A nanobody against a Chloroflexota helix-turn-helix protein

We begin with a 121-residue nanobody, modelled with all three CDR loops resting against the helices and loops of its target, a helix-turn-helix domain-containing protein from unclassified Chloroflexota. Nothing here is measured: structures and binding effects alike are computational predictions.

The starting nanobody: QVQLQESGGGLEQPGGSLRLSCATSGVISSINIMGWYRQAPGKQRELVATFNSGGRTNYADFVEGRFTISRDNAKNTVYLQMNGLRPEDTAVYYCHAFKVDPPTGRPYSYWGQGTQVTVSS

The target: MQKRIKIKDIASYCMVSKTTVRRWIENGKLRAIRLPSGHYRINRVDYRRFLESCEIPLTGSSFGSKSKEERG

Backbone model:
Amino acid sequence: MQKRIKIKDIASYCMVSKTTVRRWIENGKLRAIRLPSGHYRINRVDYRRFLESCEIPLTGSSFGSKSKEERG
Amino acid sequence: QVQLQESGGGLEQPGGSLRLSCATSGVISSINIMGWYRQAPGKQRELVATFNSGGRTNYADFVEGRFTISRDNAKNTVYLQMNGLRPEDTAVYYCHAFKVDPPTGRPYSYWGQGTQVTVSS
């Protein structure tokens, strides 16, 4: 299972409020899954598409947390 | 609305240094993320480094400590210090700004015209 992205991680990366991120979701700019708790989760594919569509810089650490891939 | 002007590109020898500058027409601290991209002939544009308004920097893996992004808020300028240059660093380097309009939440993206960096082989 790929780790899903929280609104707070997107807000931190983009330097915007959580309210702004929710607005992006509600306006259809950012696809999200709404959990039974009412919280939003964004899968990595949809987040990447959002960043690309808005030409927001995309790095390996764009999500505020890293998947570590240690070479062994 | 934000205009970006790069300068500082040129021809260097392997192992040399260049400092790129990106002057902005807006207040740099109000821009959410600024960054440098590069594009070599026949390749896709790729991110080099970013600097967000909170002071967080990020670098592409290929940078490997050779480049440093910085800013001077009083001059509304972002810099890329490039040390240890290699032939594979040859590309057009673009300044980029990502800004969110606070009243509407709308995201905007701005690009400079690019500055050529050439590292002899």

Numbering runs sequentially along each chain, without an antibody scheme. CDR1 and CDR2 lie against target residues Y13 to M15 and the loop around P57, while CDR3 reaches from the target's W24 across to C54, E55 and I56. Every replacement is in the nanobody, and each variant is compared with the baseline, the best design so far.

We start with R106E, at a CDR3 arginine that has no stable partner. The variant is predicted to bind more tightly and becomes the baseline. The glutamate forms a salt bridge with target K29, and probably suits that lysine better than another positive charge does.

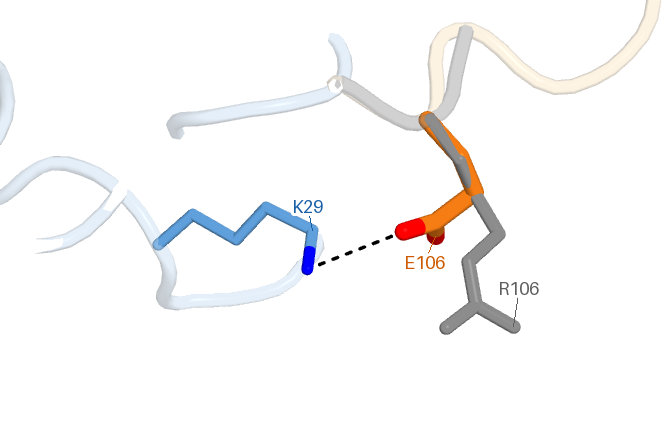
R106E beside target K29, with the old side chain gray, the new one orange and the target blue. In every panel, a dashed line is a polar contact in that particular model; the description keeps to bonds found in a majority of the models.

F98H replaces a CDR3 phenylalanine resting on target C14 and I56. Under this replacement, predicted affinity falls sharply. Histidine keeps I56 but loses C14, suggesting that a smaller, more polar ring fits this hydrophobic spot poorly.

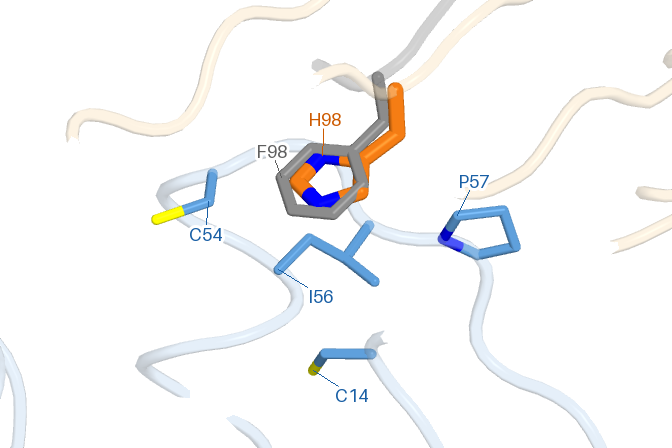
F98H with target C14, C54, I56 and P57.

G105D changes a CDR3 glycine whose backbone hydrogen-bonds to target W24. Grafting it onto the baseline improves the modelled grip, so we keep it. Aspartate retains that bond and lies against target T20 and R23, adding a hydrogen bond to the first and a salt bridge to the second. It seems to use helix surface that glycine cannot reach.

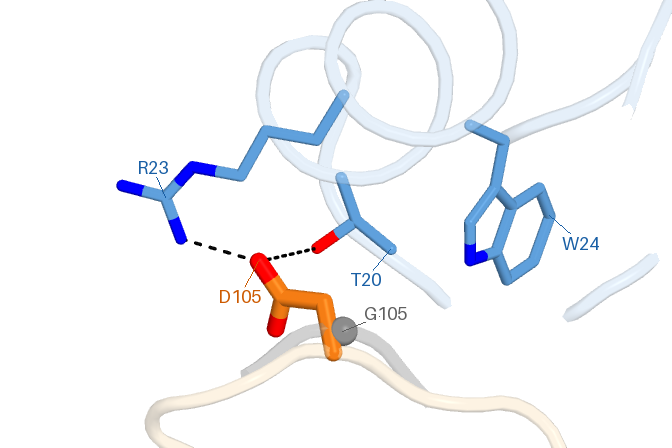
G105D with target T20, R23 and W24.

S109Q lengthens a CDR3 serine that touches and hydrogen-bonds to target E55. According to the model, it likely diminishes binding greatly. Glutamine still touches E55 but loses the bond, perhaps because its polar end reaches too far.

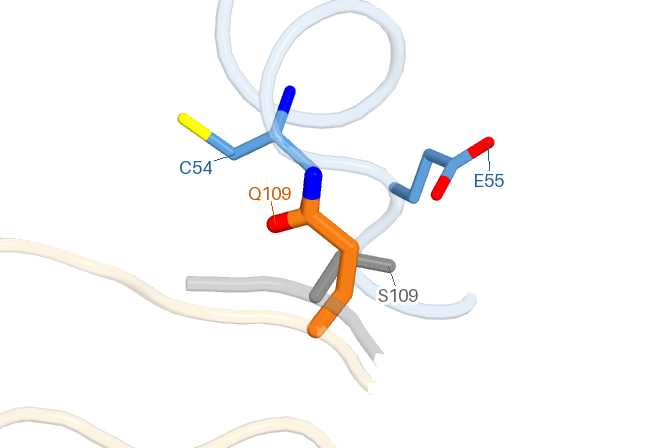
S109Q with target C54 and E55.

In CDR2, N58K replaces an asparagine lying against target T59. Its computed effect is to weaken binding severely. The nanobody shifts, the lysine meets target Y13, and binder I33, L47 and T50 all leave target P57. Losing that packing may explain the cost.

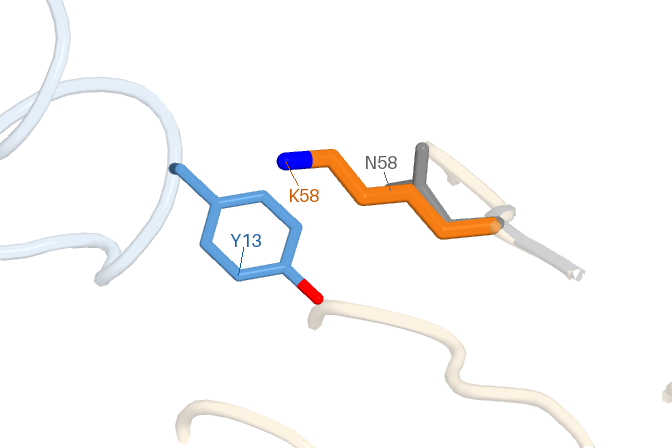
N58K with target Y13.

I33V/S109G shortens both the CDR1 isoleucine on target P57 and the serine bonded to target E55. This variant is expected to bind far more loosely. In a shifted pose, valine meets target Y13 and glycine only grazes the E55 region. We cannot divide the blame between them.

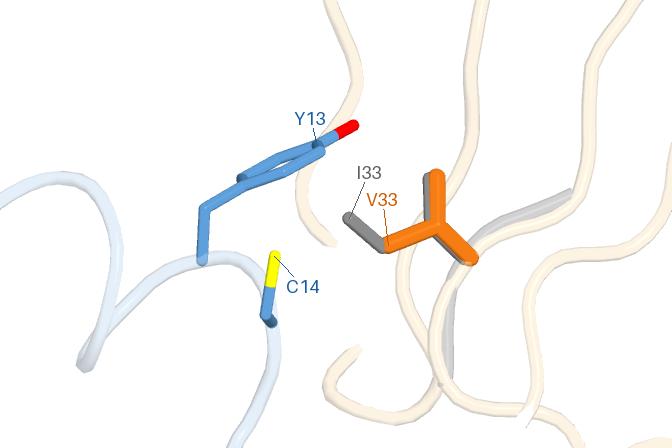
I33V with target Y13 and C14.

P107G removes a CDR3 proline nestled among target W24, K29 and C54. Computed affinity goes down steeply. Glycine makes no lasting contact, the pose moves, and binder S109 loses its bond to target E55. The proline probably supplies both packing and loop stiffness.

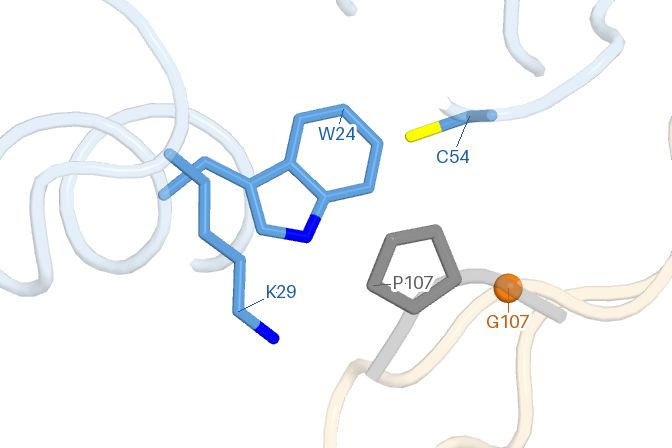
P107G with target W24, K29 and C54.

P107W puts a large aromatic in place of that same proline. It greatly loosens the predicted grip. Tryptophan keeps the proline's partners and adds target F50, but the nanobody moves and loses packing around target P57. Extra bulk here apparently disturbs the fit elsewhere.

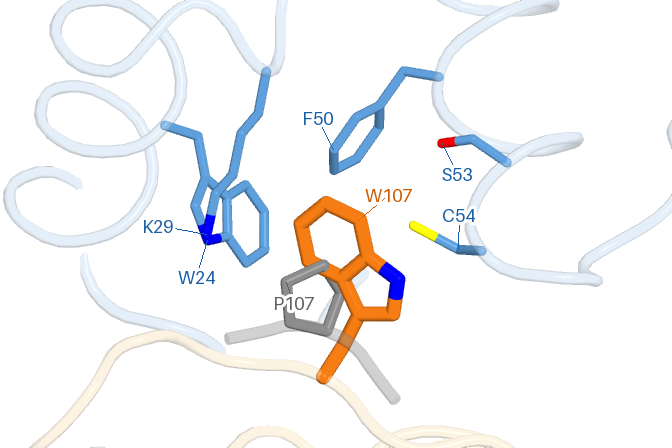
P107W with target W24, K29, F50, S53 and C54.

F98G/E106Q removes the ring on target C14 and I56, along with the charge paired with target K29. The model suggests much diminished binding. It finds no reliable pose, so we have no contacts to read. An emptied hydrophobic site is a plausible cause, but the two replacements are not separated.

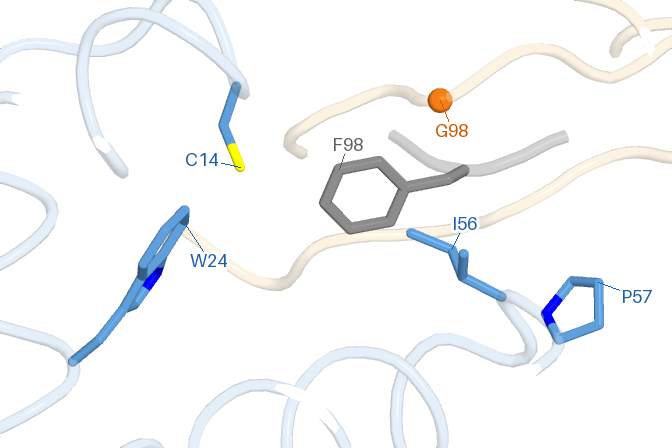
F98G with target C14, W24, I56 and P57.

D105T exchanges the aspartate that engages target T20, R23 and W24. It leaves predicted binding about as it is, and aspartate stays. Threonine keeps the packing and the backbone bond, without the salt bridge or the bond to T20. So covering this surface may matter more than charge.

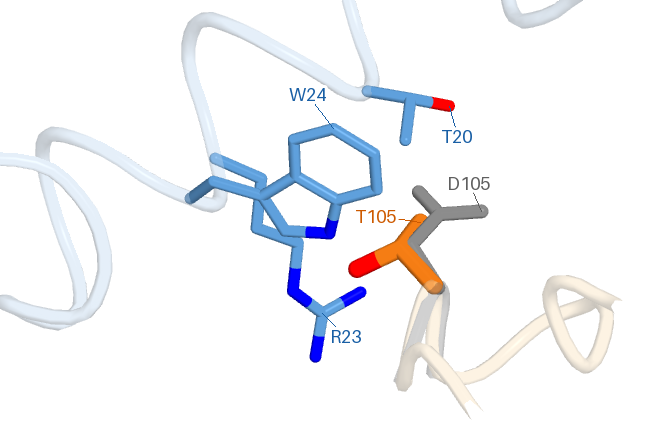
D105T with target T20, R23 and W24.

P107A trades the proline on target W24, K29 and C54 for alanine. This variant is modelled to bind more loosely. Alanine holds none of those partners steadily, which again suggests that the compact ring has the shape for this site.

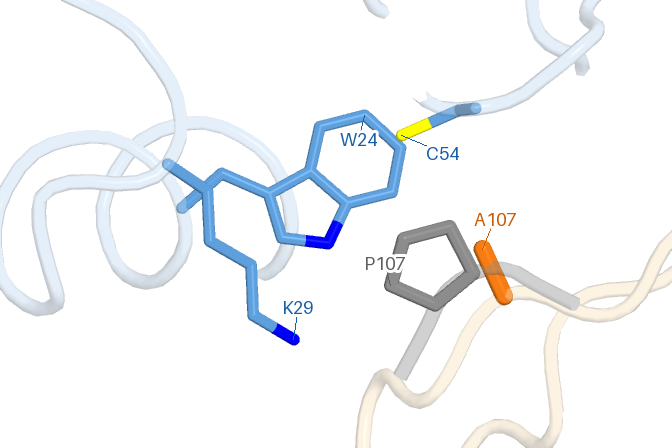
P107A with target W24, K29 and C54.

In CDR1, N32G removes an asparagine that hydrogen-bonds to the backbone of target M15. Expected affinity goes down. Glycine hardly reaches M15, and binder S109 trades its usual hold on target E55 for backbone bonds. The missing M15 bond is a likely contributor.

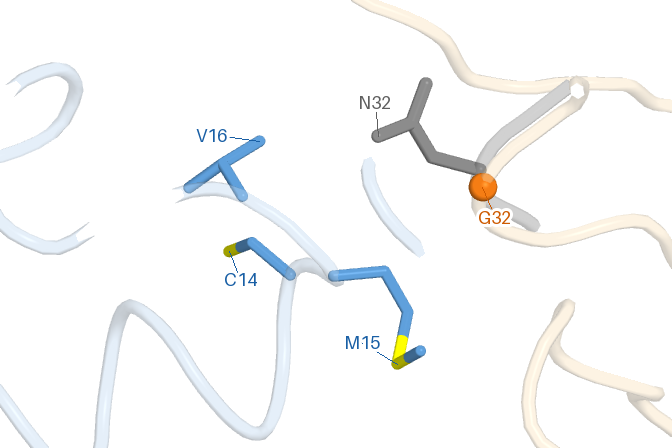
N32G with target C14, M15 and V16.

F98Y/P103V changes the phenylalanine on target C14 and I56, and a CDR3 proline that just brushes target R23. Grafting the pair on improves the predicted grip, and both join the baseline. Tyrosine preserves the packing and adds a hydrogen bond to the C14 backbone, while valine has no stable contact. That bond is a tempting explanation, but valine could also affect the loop's shape, and neither replacement is tested alone.

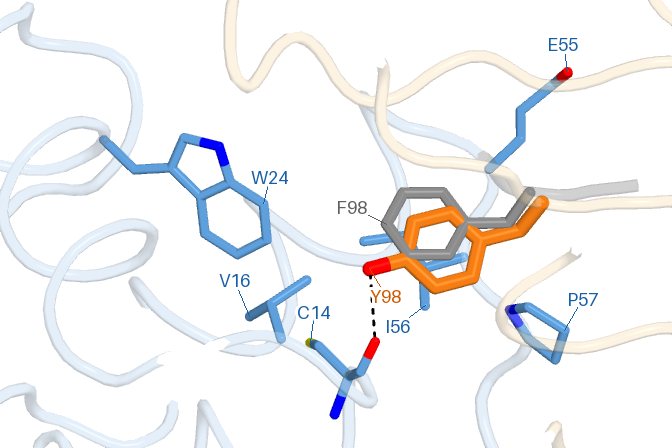
F98Y with target C14, V16, W24, E55, I56 and P57.

E106Y replaces the glutamate salt-bridged to target K29. From what the model says, it likely has little effect on binding, so glutamate stays. Tyrosine lies against K29 instead. Packing can apparently stand in for charge pairing, and part of the earlier gain may come from removing arginine.

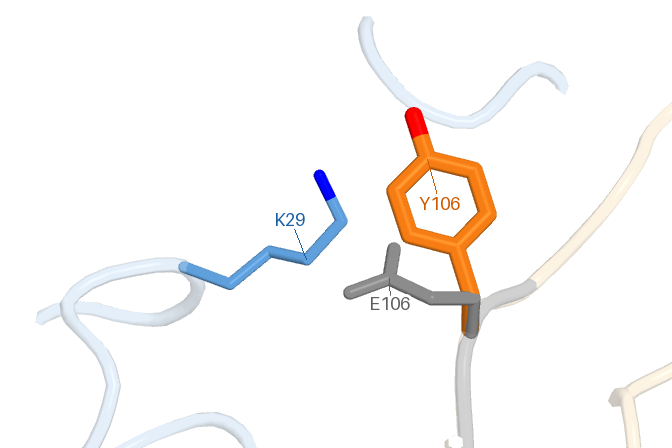
E106Y with target K29.

S109H puts a ring where serine hydrogen-bonds to target E55. What it does to computed binding is weaken it drastically. No dependable pose emerges, though we might infer that histidine is too bulky to reproduce serine's close bond.

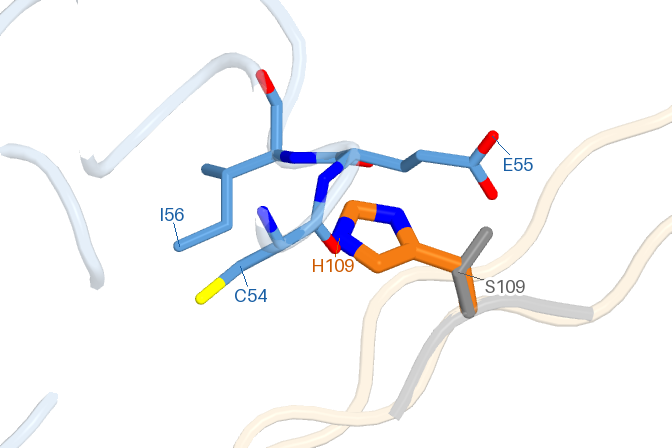
S109H, overlaid on the baseline pose, with target C54, E55 and I56.

V100L/S109N enlarges both the CDR3 valine on target V16 and W24 and the serine on target E55. The variant is predicted to bind much more loosely, and its pose is uncertain. The other results at position 109 make asparagine a suspect, but leucine may contribute too.

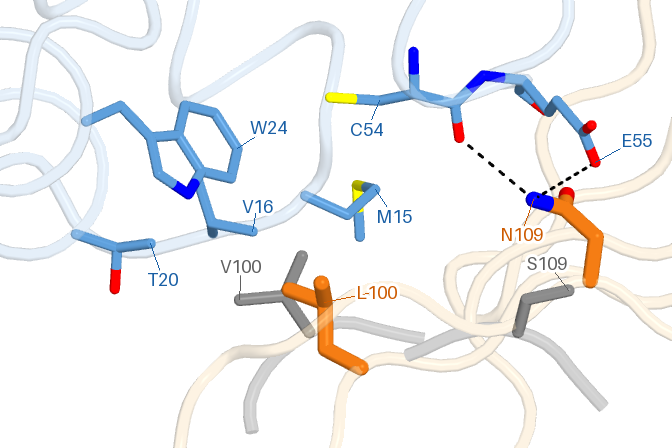
V100L/S109N with target M15, V16, T20, W24, C54 and E55.

N32G now returns on the baseline carrying F98Y/P103V, where the asparagine still bonds to the target's M15 backbone. Predicted affinity again goes down. Glycine only skims M15, and this time no other contacts change, which strengthens the case for that bond.

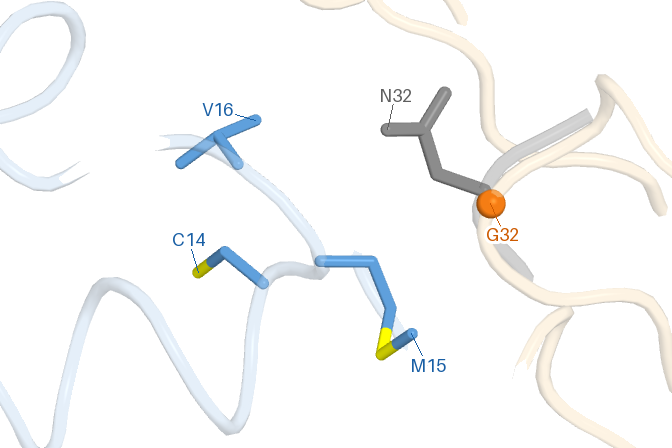
N32G with target C14, M15 and V16.

Y98R replaces the tyrosine that lies on target C14 and I56 and bonds to the C14 backbone. It loosens the modelled grip dramatically, leaving no trustworthy pose. A flexible, charged side chain is probably a poor match for this hydrophobic site.

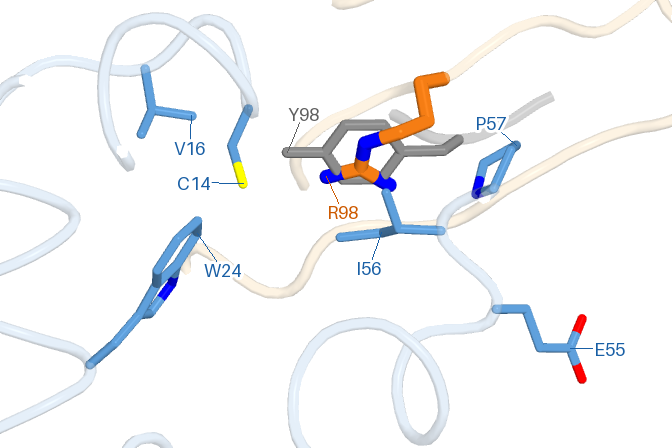
Y98R with target C14, V16, W24, E55, I56 and P57.

Y98M swaps that same tyrosine for a flexible hydrophobic residue. The model indicates greatly diminished binding. Methionine keeps target I56 but loses C14, and as the pose shifts, binder I33 and H96 leave target P57. Hydrophobicity alone seems insufficient without the ring's shape.

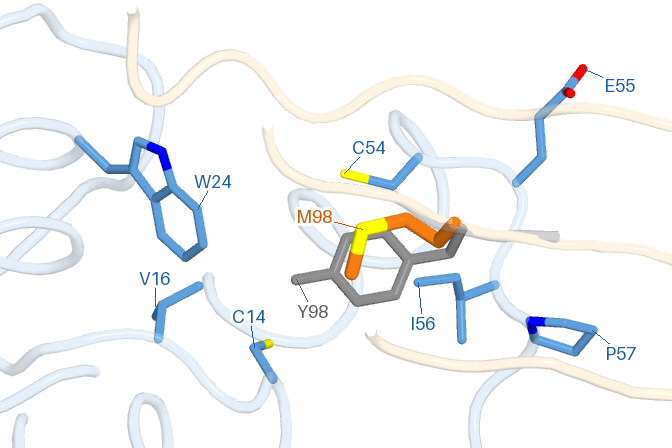
Y98M with target C14, V16, W24, C54, E55, I56 and P57.

The best design overall is therefore F98Y/P103V/G105D/R106E, predicted to bind far better than the starting nanobody.

Its sequence: QVQLQESGGGLEQPGGSLRLSCATSGVISSINIMGWYRQAPGKQRELVATFNSGGRTNYADFVEGRFTISRDNAKNTVYLQMNGLRPEDTAVYYCHAYKVDPVTDEPYSYWGQGTQVTVSS

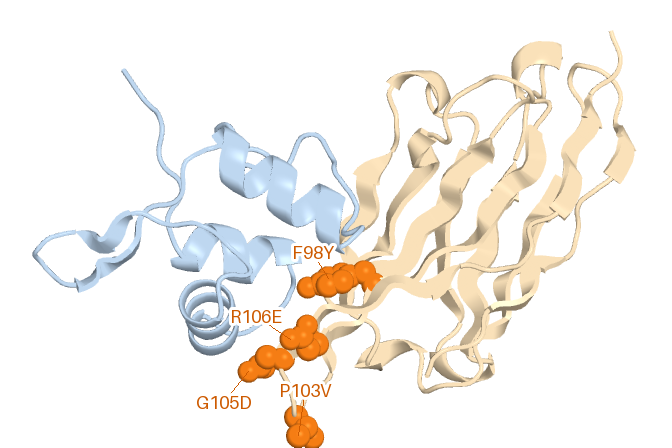
The final complex, with the target pale blue, the nanobody pale orange and the side chains that differ from the start as orange spheres.

So what does this target want? The predictions favor an interface carried largely by a closely fitted CDR3. That means a six-membered aromatic ring at binder position 98 against target C14 and I56, tyrosine in the best design; proline at 107 against target W24, K29 and C54; and serine at 109 bonding to target E55. There is more freedom at 105, where aspartate or threonine covers target T20 and R23, and at 106, where glutamate or tyrosine meets target K29.

Around these, the favored design keeps binder N32 on the target's M15 backbone, binder V100 on target V16 and W24, binder N58 on target T59, and binder I33, T50 and H96 around target P57. The predictions argue against histidine, methionine or arginine at 98, larger side chains at 109, either shrinking or enlarging 107, glycine at 32 and lysine at 58. In these models, new contacts do not pay when they come with a shift that loosens the packing around the target's P57.